Researcher: How does this 76-residue minibinder sit on its target, a DUF411 domain-containing protein from Gammaproteobacteria?

Target: MRRMTTTLLLSGSMLFGAVSAQAALPAEATLYKNPQCGCCDAYARHLEAQGIDVAIVDDVELGNVKLQAGVPYGLGSCHTIELGEYWIEGHVPMEAVTAMFDQQPDIDGIGLAGMPIGTPGMPGPQDAPYEVYAFTNQEDAPFMTL

Starting design: GLIIIFFFIFFFFFYFFFGAAFRARQRERNRDNRDRQRMPMIKQQLKQMPPQQRRSFLKIDRGYQQRRQRRRRRRQ

The two are predicted to dock like this:
């Protein structure tokens, strides 16, 4: 009688492991850039490698897009991206992008100032930490250091 | 006792489940509120823009609002 009760305990633990799911990235994005930005096009191809359909818009004043997105002064980069419900400013590595969609924070977007060497769409290896900031309505706070 | 443990487990599961749904709706409301709060400031800046820049921004805003509405309908 004591040997029949031990088999039920082993089957119970497998059910808790079956419900792990990571948030899917949005299927589409809009990337706003100036016409003569090759690294912006390279970042768009990086997103497409993740399965995201990227529409490029290069016939608008980029500053107006940053105004709509709420990008703070000092966090600006060469492109601004609408990805689902969030904005991405600059060459943000995919680890930070996926973390944002996994966490679903109450922010407008994430950004990485400038064009740091080694980021997606930029040449060379990483030579300094990447400071990714969350931004909300023109204010920022640290999000992730890579 | 057992009654206290069951009450805690039930409350924790109930709070966790409804809490996630409540937080998601709160985020959507907060985002909508931020968009509304930015609109007067954007409108003031639009008045100061050259006409070509103003037309460009309105085109961007129209596209953005259409995509937001499409995403909202998919969630319903």
């Amino acid at each position: 009688m004591r040997r029949m009760t031990t088999t039920l305990l082993l089957s119970g633990s497998m059910l808790f492991g079956a419900v792990s799911a990571q948030a899917a990235l949005p299927a589409e994005a809009t990337l706003y850039k100036n016409p003569q930005c090759g690294c912006c096009d390279a970042y768009a191809r990086h997103l497409e490698a993740q399965g995201i359909d990227v529409a490029i818009v290069d016939d608008v004043e980029l500053g107006n897009v940053k105004l709509q997105a709420g990008v703070p002064y000092g966090l600006g980069s060469c492109h601004t991206i609408e990805l689902g419900e969030y904005w991405i400013e600059g060459h943000v590595p995919m680890e930070a992008v996926t973390a944002m969609f996994d966490q679903q924070p109450d922010i407008d977007g994430i950004g990485l100032a400038g064009m740091p060497i080694g980021t997606p769409g930029m040449p060379g290896p990483q030579d300094a930490p990447y400071e990714v900031y969350a931004f909300t309505n023109q204010e920022d706070a640290p999000f992730m250091t890579l | 006792g057992l009654i206290i443990i069951f009450f805690f487990i039930f409350f924790f599961f109930f709070y966790f489940f409804f809490g996630a749904a409540f937080r998601a709706r709160q985020r959507e409301r907060n985002r909508d509120n931020r968009d509304r709060q930015r609109m007067p400031m954007i409108k003031q800046q639009l008045k100061q823009m050259p006409p070509q820049q103003r037309r460009s921004f309105l085109k961007i805003d129209r596209g953005y609002q259409q995509r937001r509405q499409r995403r909202r309908r998919r969630r319903q």

Modeller: Every structure and binding effect here is computed, not measured. The binder's first helix offers arginines to the target's acidic Asp106 and Asp108, then rests against its Leu67. The second crosses target Asn64 and Gln68 and reaches Glu82 and Glu85. Each trial is compared with the parent, the best design so far.

Researcher: Where does p.Phe57Tyr + p.Arg70Val land relative to the parent?

Modeller: On par, by prediction. Binder Tyr57 still lies against target Asn64 and Gln68, adding a hydrogen bond to the latter. Val70 gives up only a glancing contact with target Glu28. The parent stays.

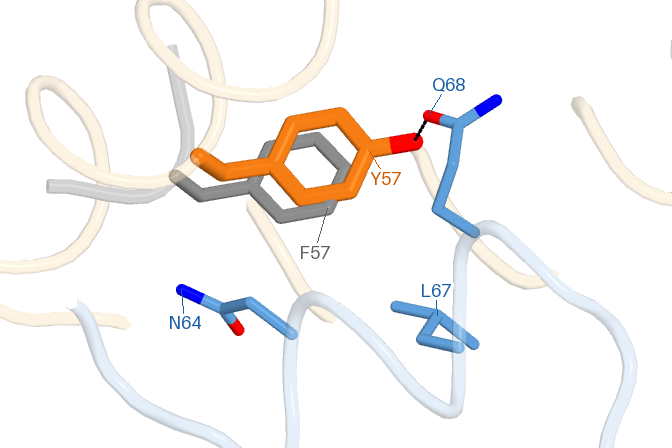
Binder p.Phe57Tyr, old side chain gray and new orange, with target Asn64, Leu67 and Gln68 in blue. Here and below, any dashes link polar atoms that lie close in one sampled model; the description keeps to bonds found in a majority of the models.

Researcher: Judge p.Phe57Gln + p.Asp61Phe: does predicted binding drop?

Modeller: Yes, it drops. Binder Gln57 hydrogen-bonds to target Asn64 but leaves Gln68, while binder Phe61 loses the aspartate's hydrogen bond to that same glutamine. The pose shifts, perhaps because both holds go together.

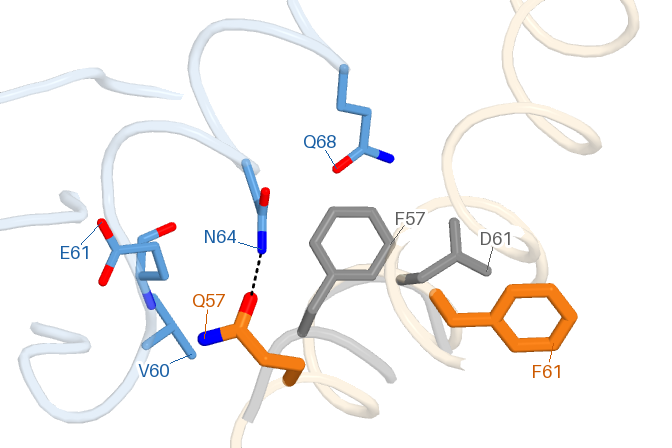
Binder p.Phe57Gln + p.Asp61Phe with target Val60, Glu61, Asn64 and Gln68.

Researcher: Is modelled binding lower or higher after p.Arg34Phe + p.Tyr64Met?

Modeller: Much lower. In the parent, Arg34 forms salt bridges with target Asp106 and Asp108, and binder Tyr64 nestles against target Gln68, Glu82 and Trp87. The variant cannot be placed reliably; losing the charge, the tyrosine ring or both could be responsible.

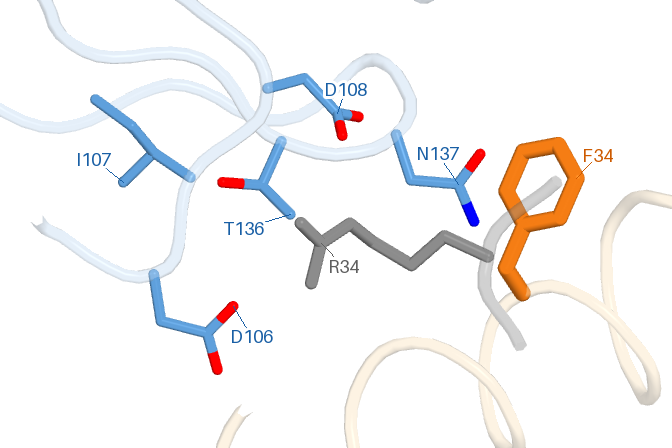
Binder p.Arg34Phe laid onto the parent's pose, with target Asp106, Asp108 and Thr136.

Researcher: Does p.Arg71Tyr + p.Arg74Lys improve predicted binding, or is it a liability?

Modeller: Neither; it's neutral. Binder Tyr71 stays against target Gly84 and Glu85 without the arginine's salt bridges to Glu82 and Glu85, suggesting those are dispensable. Binder position 74 makes no lasting contact either way.

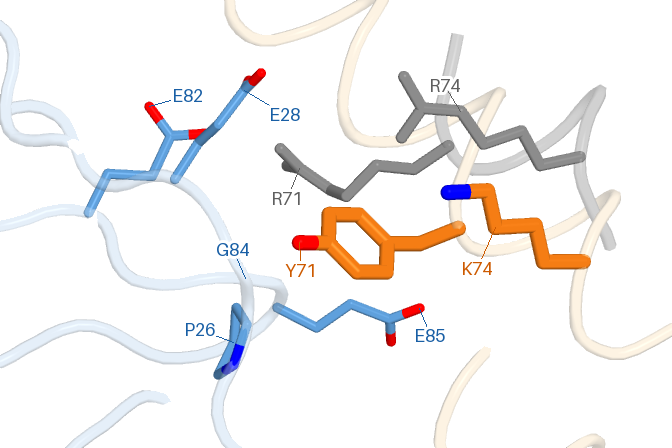
Binder p.Arg71Tyr + p.Arg74Lys with target Glu82, Gly84 and Glu85.

Researcher: Tell me plainly whether p.Arg34Gln + p.Asp61Leu helps or harms.

Modeller: It harms predicted binding severely, leaving no trustworthy pose. Neutral Gln34 cannot supply the binder's salt bridges to the target aspartates, and the Leu61 side chain cannot hydrogen-bond to target Gln68. This pair alone doesn't separate those losses.

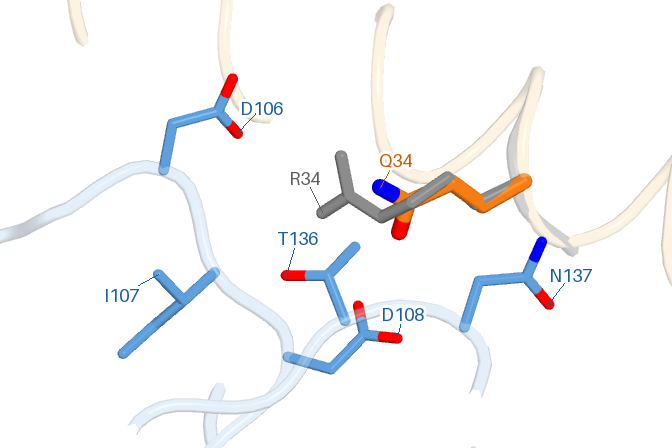
Binder p.Arg34Gln with target Asp106, Asp108 and Thr136.

Researcher: Suppose p.Arg27Glu + p.Arg34Glu is introduced. What happens?

Modeller: Computed binding decreases sharply, and the placement is again uncertain. Binder Arg27 lies against target Gln104 and Asp106 in the parent, so both mutations would put negative charge beside an acidic patch. Repulsion is a plausible cause.

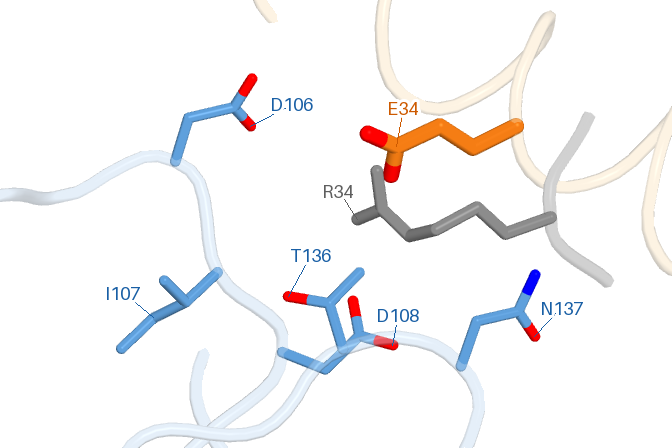
Binder p.Arg34Glu with target Asp106, Ile107 and Asp108.

Researcher: Where does p.Gln45Arg + p.Arg71Leu rank against the parent?

Modeller: Above it in the predictions, so it becomes the parent. Binder Arg45 keeps contact with target Leu67 and adds a hydrogen bond to Asn64, as a long side chain with a polar tip can. Binder Leu71 gives up the salt bridges but still covers target Gly84 and Glu85. Binder Met41 also meets target Leu67. Neither mutation can take sole credit.

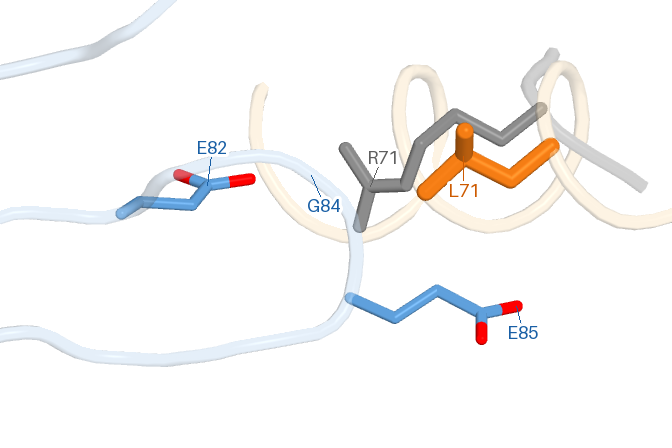
Binder p.Arg71Leu with target Glu82, Gly84 and Glu85.

Researcher: Does expected binding drop with p.Lys59Gln + p.Asp61Arg?

Modeller: No, it climbs, and both mutations carry forward. Binder position 59 has no stable contact in this parent or the variant, while Arg61 preserves the hydrogen bond to target Gln68. Elsewhere, binder Arg31 gains a salt bridge to target Glu85, though binder Glu28 brings a like charge close by. The local contacts don't explain the gain.

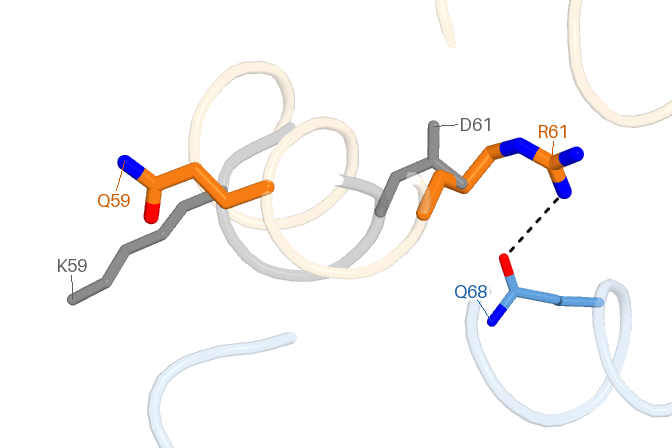
Binder p.Lys59Gln + p.Asp61Arg with target Gln68.

Researcher: Is predicted binding lower or higher after p.Phe6Leu + p.Gln37Ser?

Modeller: Essentially the same. Binder position 6 stays off the interface, and the smaller Ser37 maintains the hydrogen bond to target Asn137.

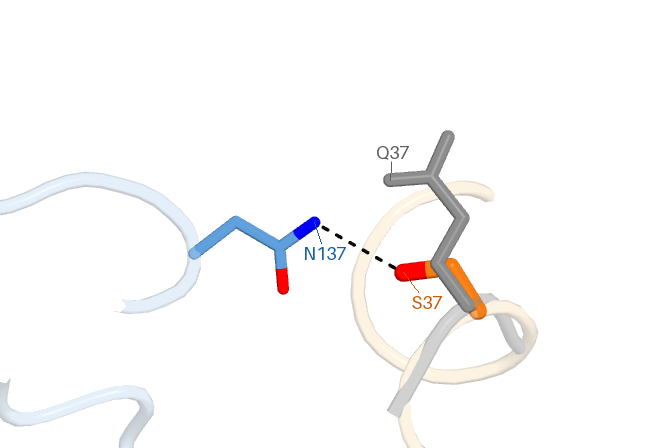
Binder p.Gln37Ser with target Asn137.

Researcher: Is p.Asn30His + p.Arg67Asn an improvement or a liability?

Modeller: Neither, as modelled. Binder His30 retains the hydrogen bond to target Asp106. Binder Asn67 trades a salt bridge with target Glu82 and a hydrogen bond to Tyr32 for hydrogen bonds to Glu82 and the Gly84 backbone, which may compensate.

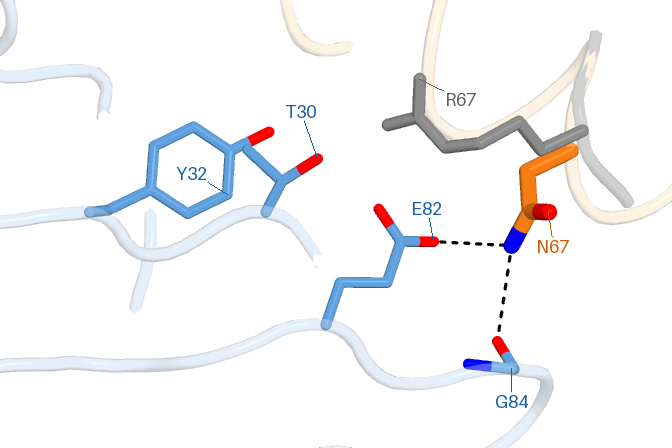
Binder p.Arg67Asn with target Tyr32, Glu82 and Gly84.

Researcher: Does p.Phe16Met + p.Met41Tyr help or harm predicted binding?

Modeller: Neither, really. Binder position 16 has no persistent partner before or after, and Tyr41 leans on target Leu67 as methionine does.

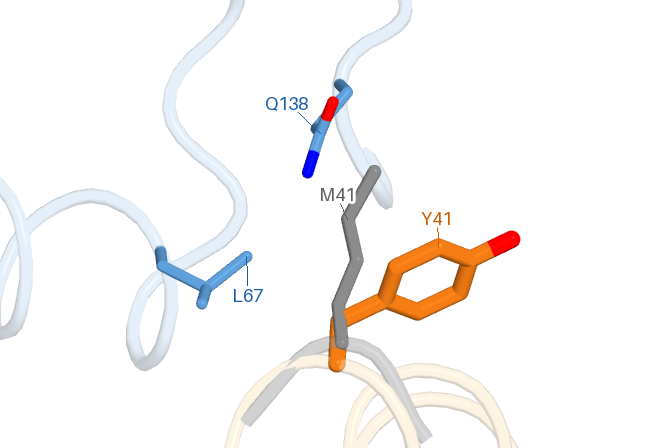
Binder p.Met41Tyr with target Leu67 and Gln138.

Researcher: What happens on introducing p.Arg31Leu + p.Arg61Lys?

Modeller: Predicted binding decreases greatly. Binder Leu31 still touches target Glu85 but loses the salt bridge and backbone hydrogen bond. Binder Lys61 only grazes target Gln68, where arginine makes a hydrogen bond. Those losses alone don't establish the cause.

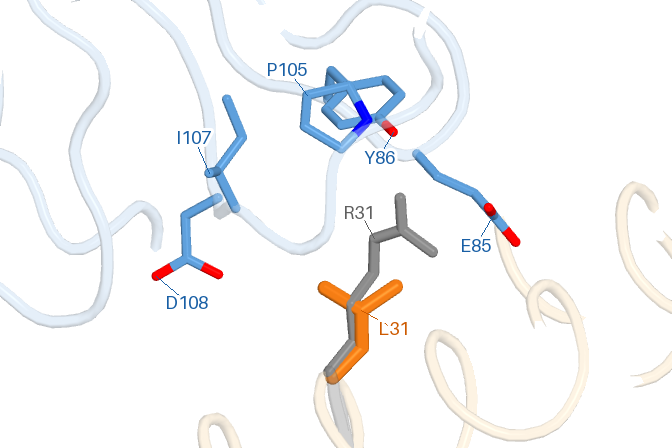
Binder p.Arg31Leu with target Glu85, Tyr86 and Ile107.

Researcher: Where does p.Phe7Ile + p.Met41Lys land?

Modeller: Level with the parent, by prediction. Binder Lys41 keeps the contact with target Leu67 and adds a hydrogen bond to Gln138, without evident benefit. Binder position 7 remains outside the interface.

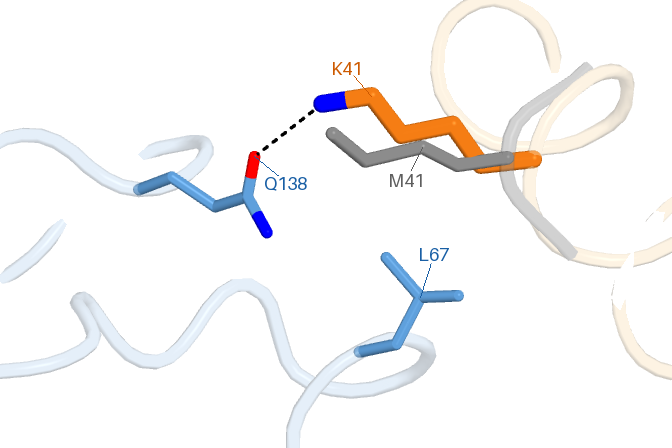
Binder p.Met41Lys with target Leu67 and Gln138.

Researcher: Judge p.Tyr64Leu + p.Arg67Leu: does computed binding drop?

Modeller: Yes, steeply. Binder Leu64 hardly reaches target Gln68, Glu82 and Trp87, which the broad tyrosine ring covers. Binder Leu67 touches target Gly84 but forfeits the polar links to Tyr32 and Glu82. Leucines probably suit this largely polar surface poorly, though their shares of the loss are unclear.

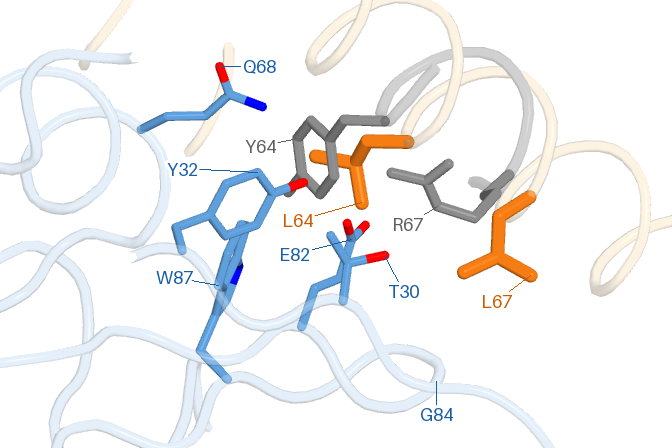
Binder p.Tyr64Leu + p.Arg67Leu with target Tyr32, Gln68, Glu82 and Trp87.

Researcher: Is expected binding lower or higher after p.Arg38Lys + p.Arg61Phe?

Modeller: Far lower. Binder Lys38 keeps the salt bridge to target Asp108 but loses hydrogen bonds to Asn137 and the Leu67 backbone. Binder Phe61 merely brushes target Gln68, losing the hydrogen bond. Arginine's branched tip may link partners that lysine cannot, but the phenylalanine could equally be responsible.

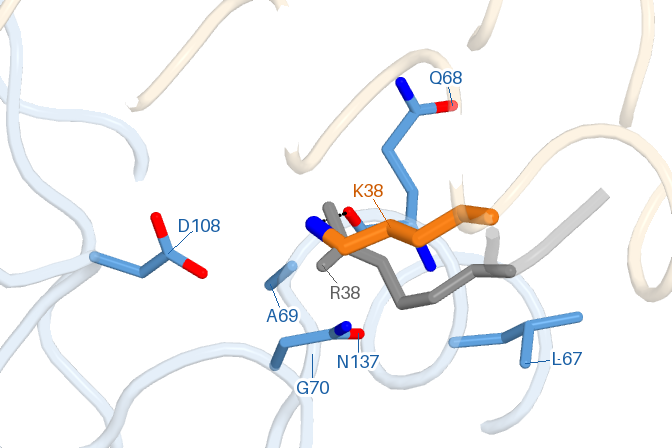
Binder p.Arg38Lys with target Leu67, Gln68, Asp108 and Asn137.

Researcher: Does p.Arg31Ser + p.Arg61Leu improve predicted binding, or is it a liability?

Modeller: It's neutral. Binder Ser31 lets go of target Glu85, binder Arg27 picks up a salt bridge there, and Leu61 rests against target Gln68 without a hydrogen bond. Neither replaced arginine therefore seems essential. The Arg27 bridge also appears with p.Arg31Leu + p.Arg61Lys, so it doesn't explain why the pairs fare so differently.

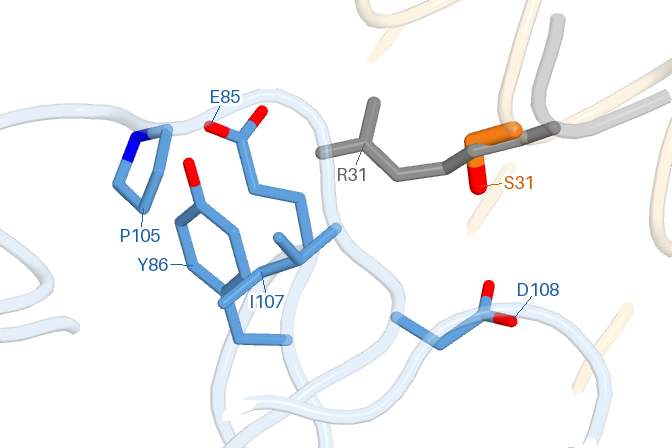
Binder p.Arg31Ser with target Glu85, Tyr86 and Ile107.

Researcher: Which design comes out best overall?

Modeller: The one carrying p.Gln45Arg + p.Lys59Gln + p.Asp61Arg + p.Arg71Leu. It is predicted to bind far better than the start, with a confidently modelled interface.

Final design: GLIIIFFFIFFFFFYFFFGAAFRARQRERNRDNRDRQRMPMIKQRLKQMPPQQRRSFLQIRRGYQQRRQRLRRRRQ

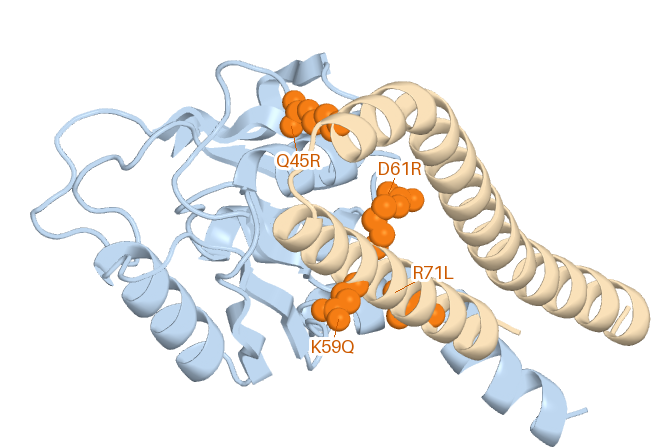
The final complex, target pale blue and binder pale orange, with side chains that differ from the start as orange spheres.

Researcher: What does this target want from a binder?

Modeller: The predictions favor arginines at binder positions 34 and 38, facing the target's Asp106 and Asp108 patch. They also favor tyrosine at 64 and a hydrogen-bond donor, arginine or asparagine, at 67, both beside target Glu82. Binder Arg45 with Leu71, and Gln59 with Arg61, are favored as pairs. Position 41 accepts varied side chains that reach target Leu67, while 71 seems to need no charge.

They argue against neutral or acidic residues at binder position 34, leucines at both 64 and 67, phenylalanine at 61, and Leu31 combined with Lys61. Every trial changes two residues, so each single-position preference remains an inference.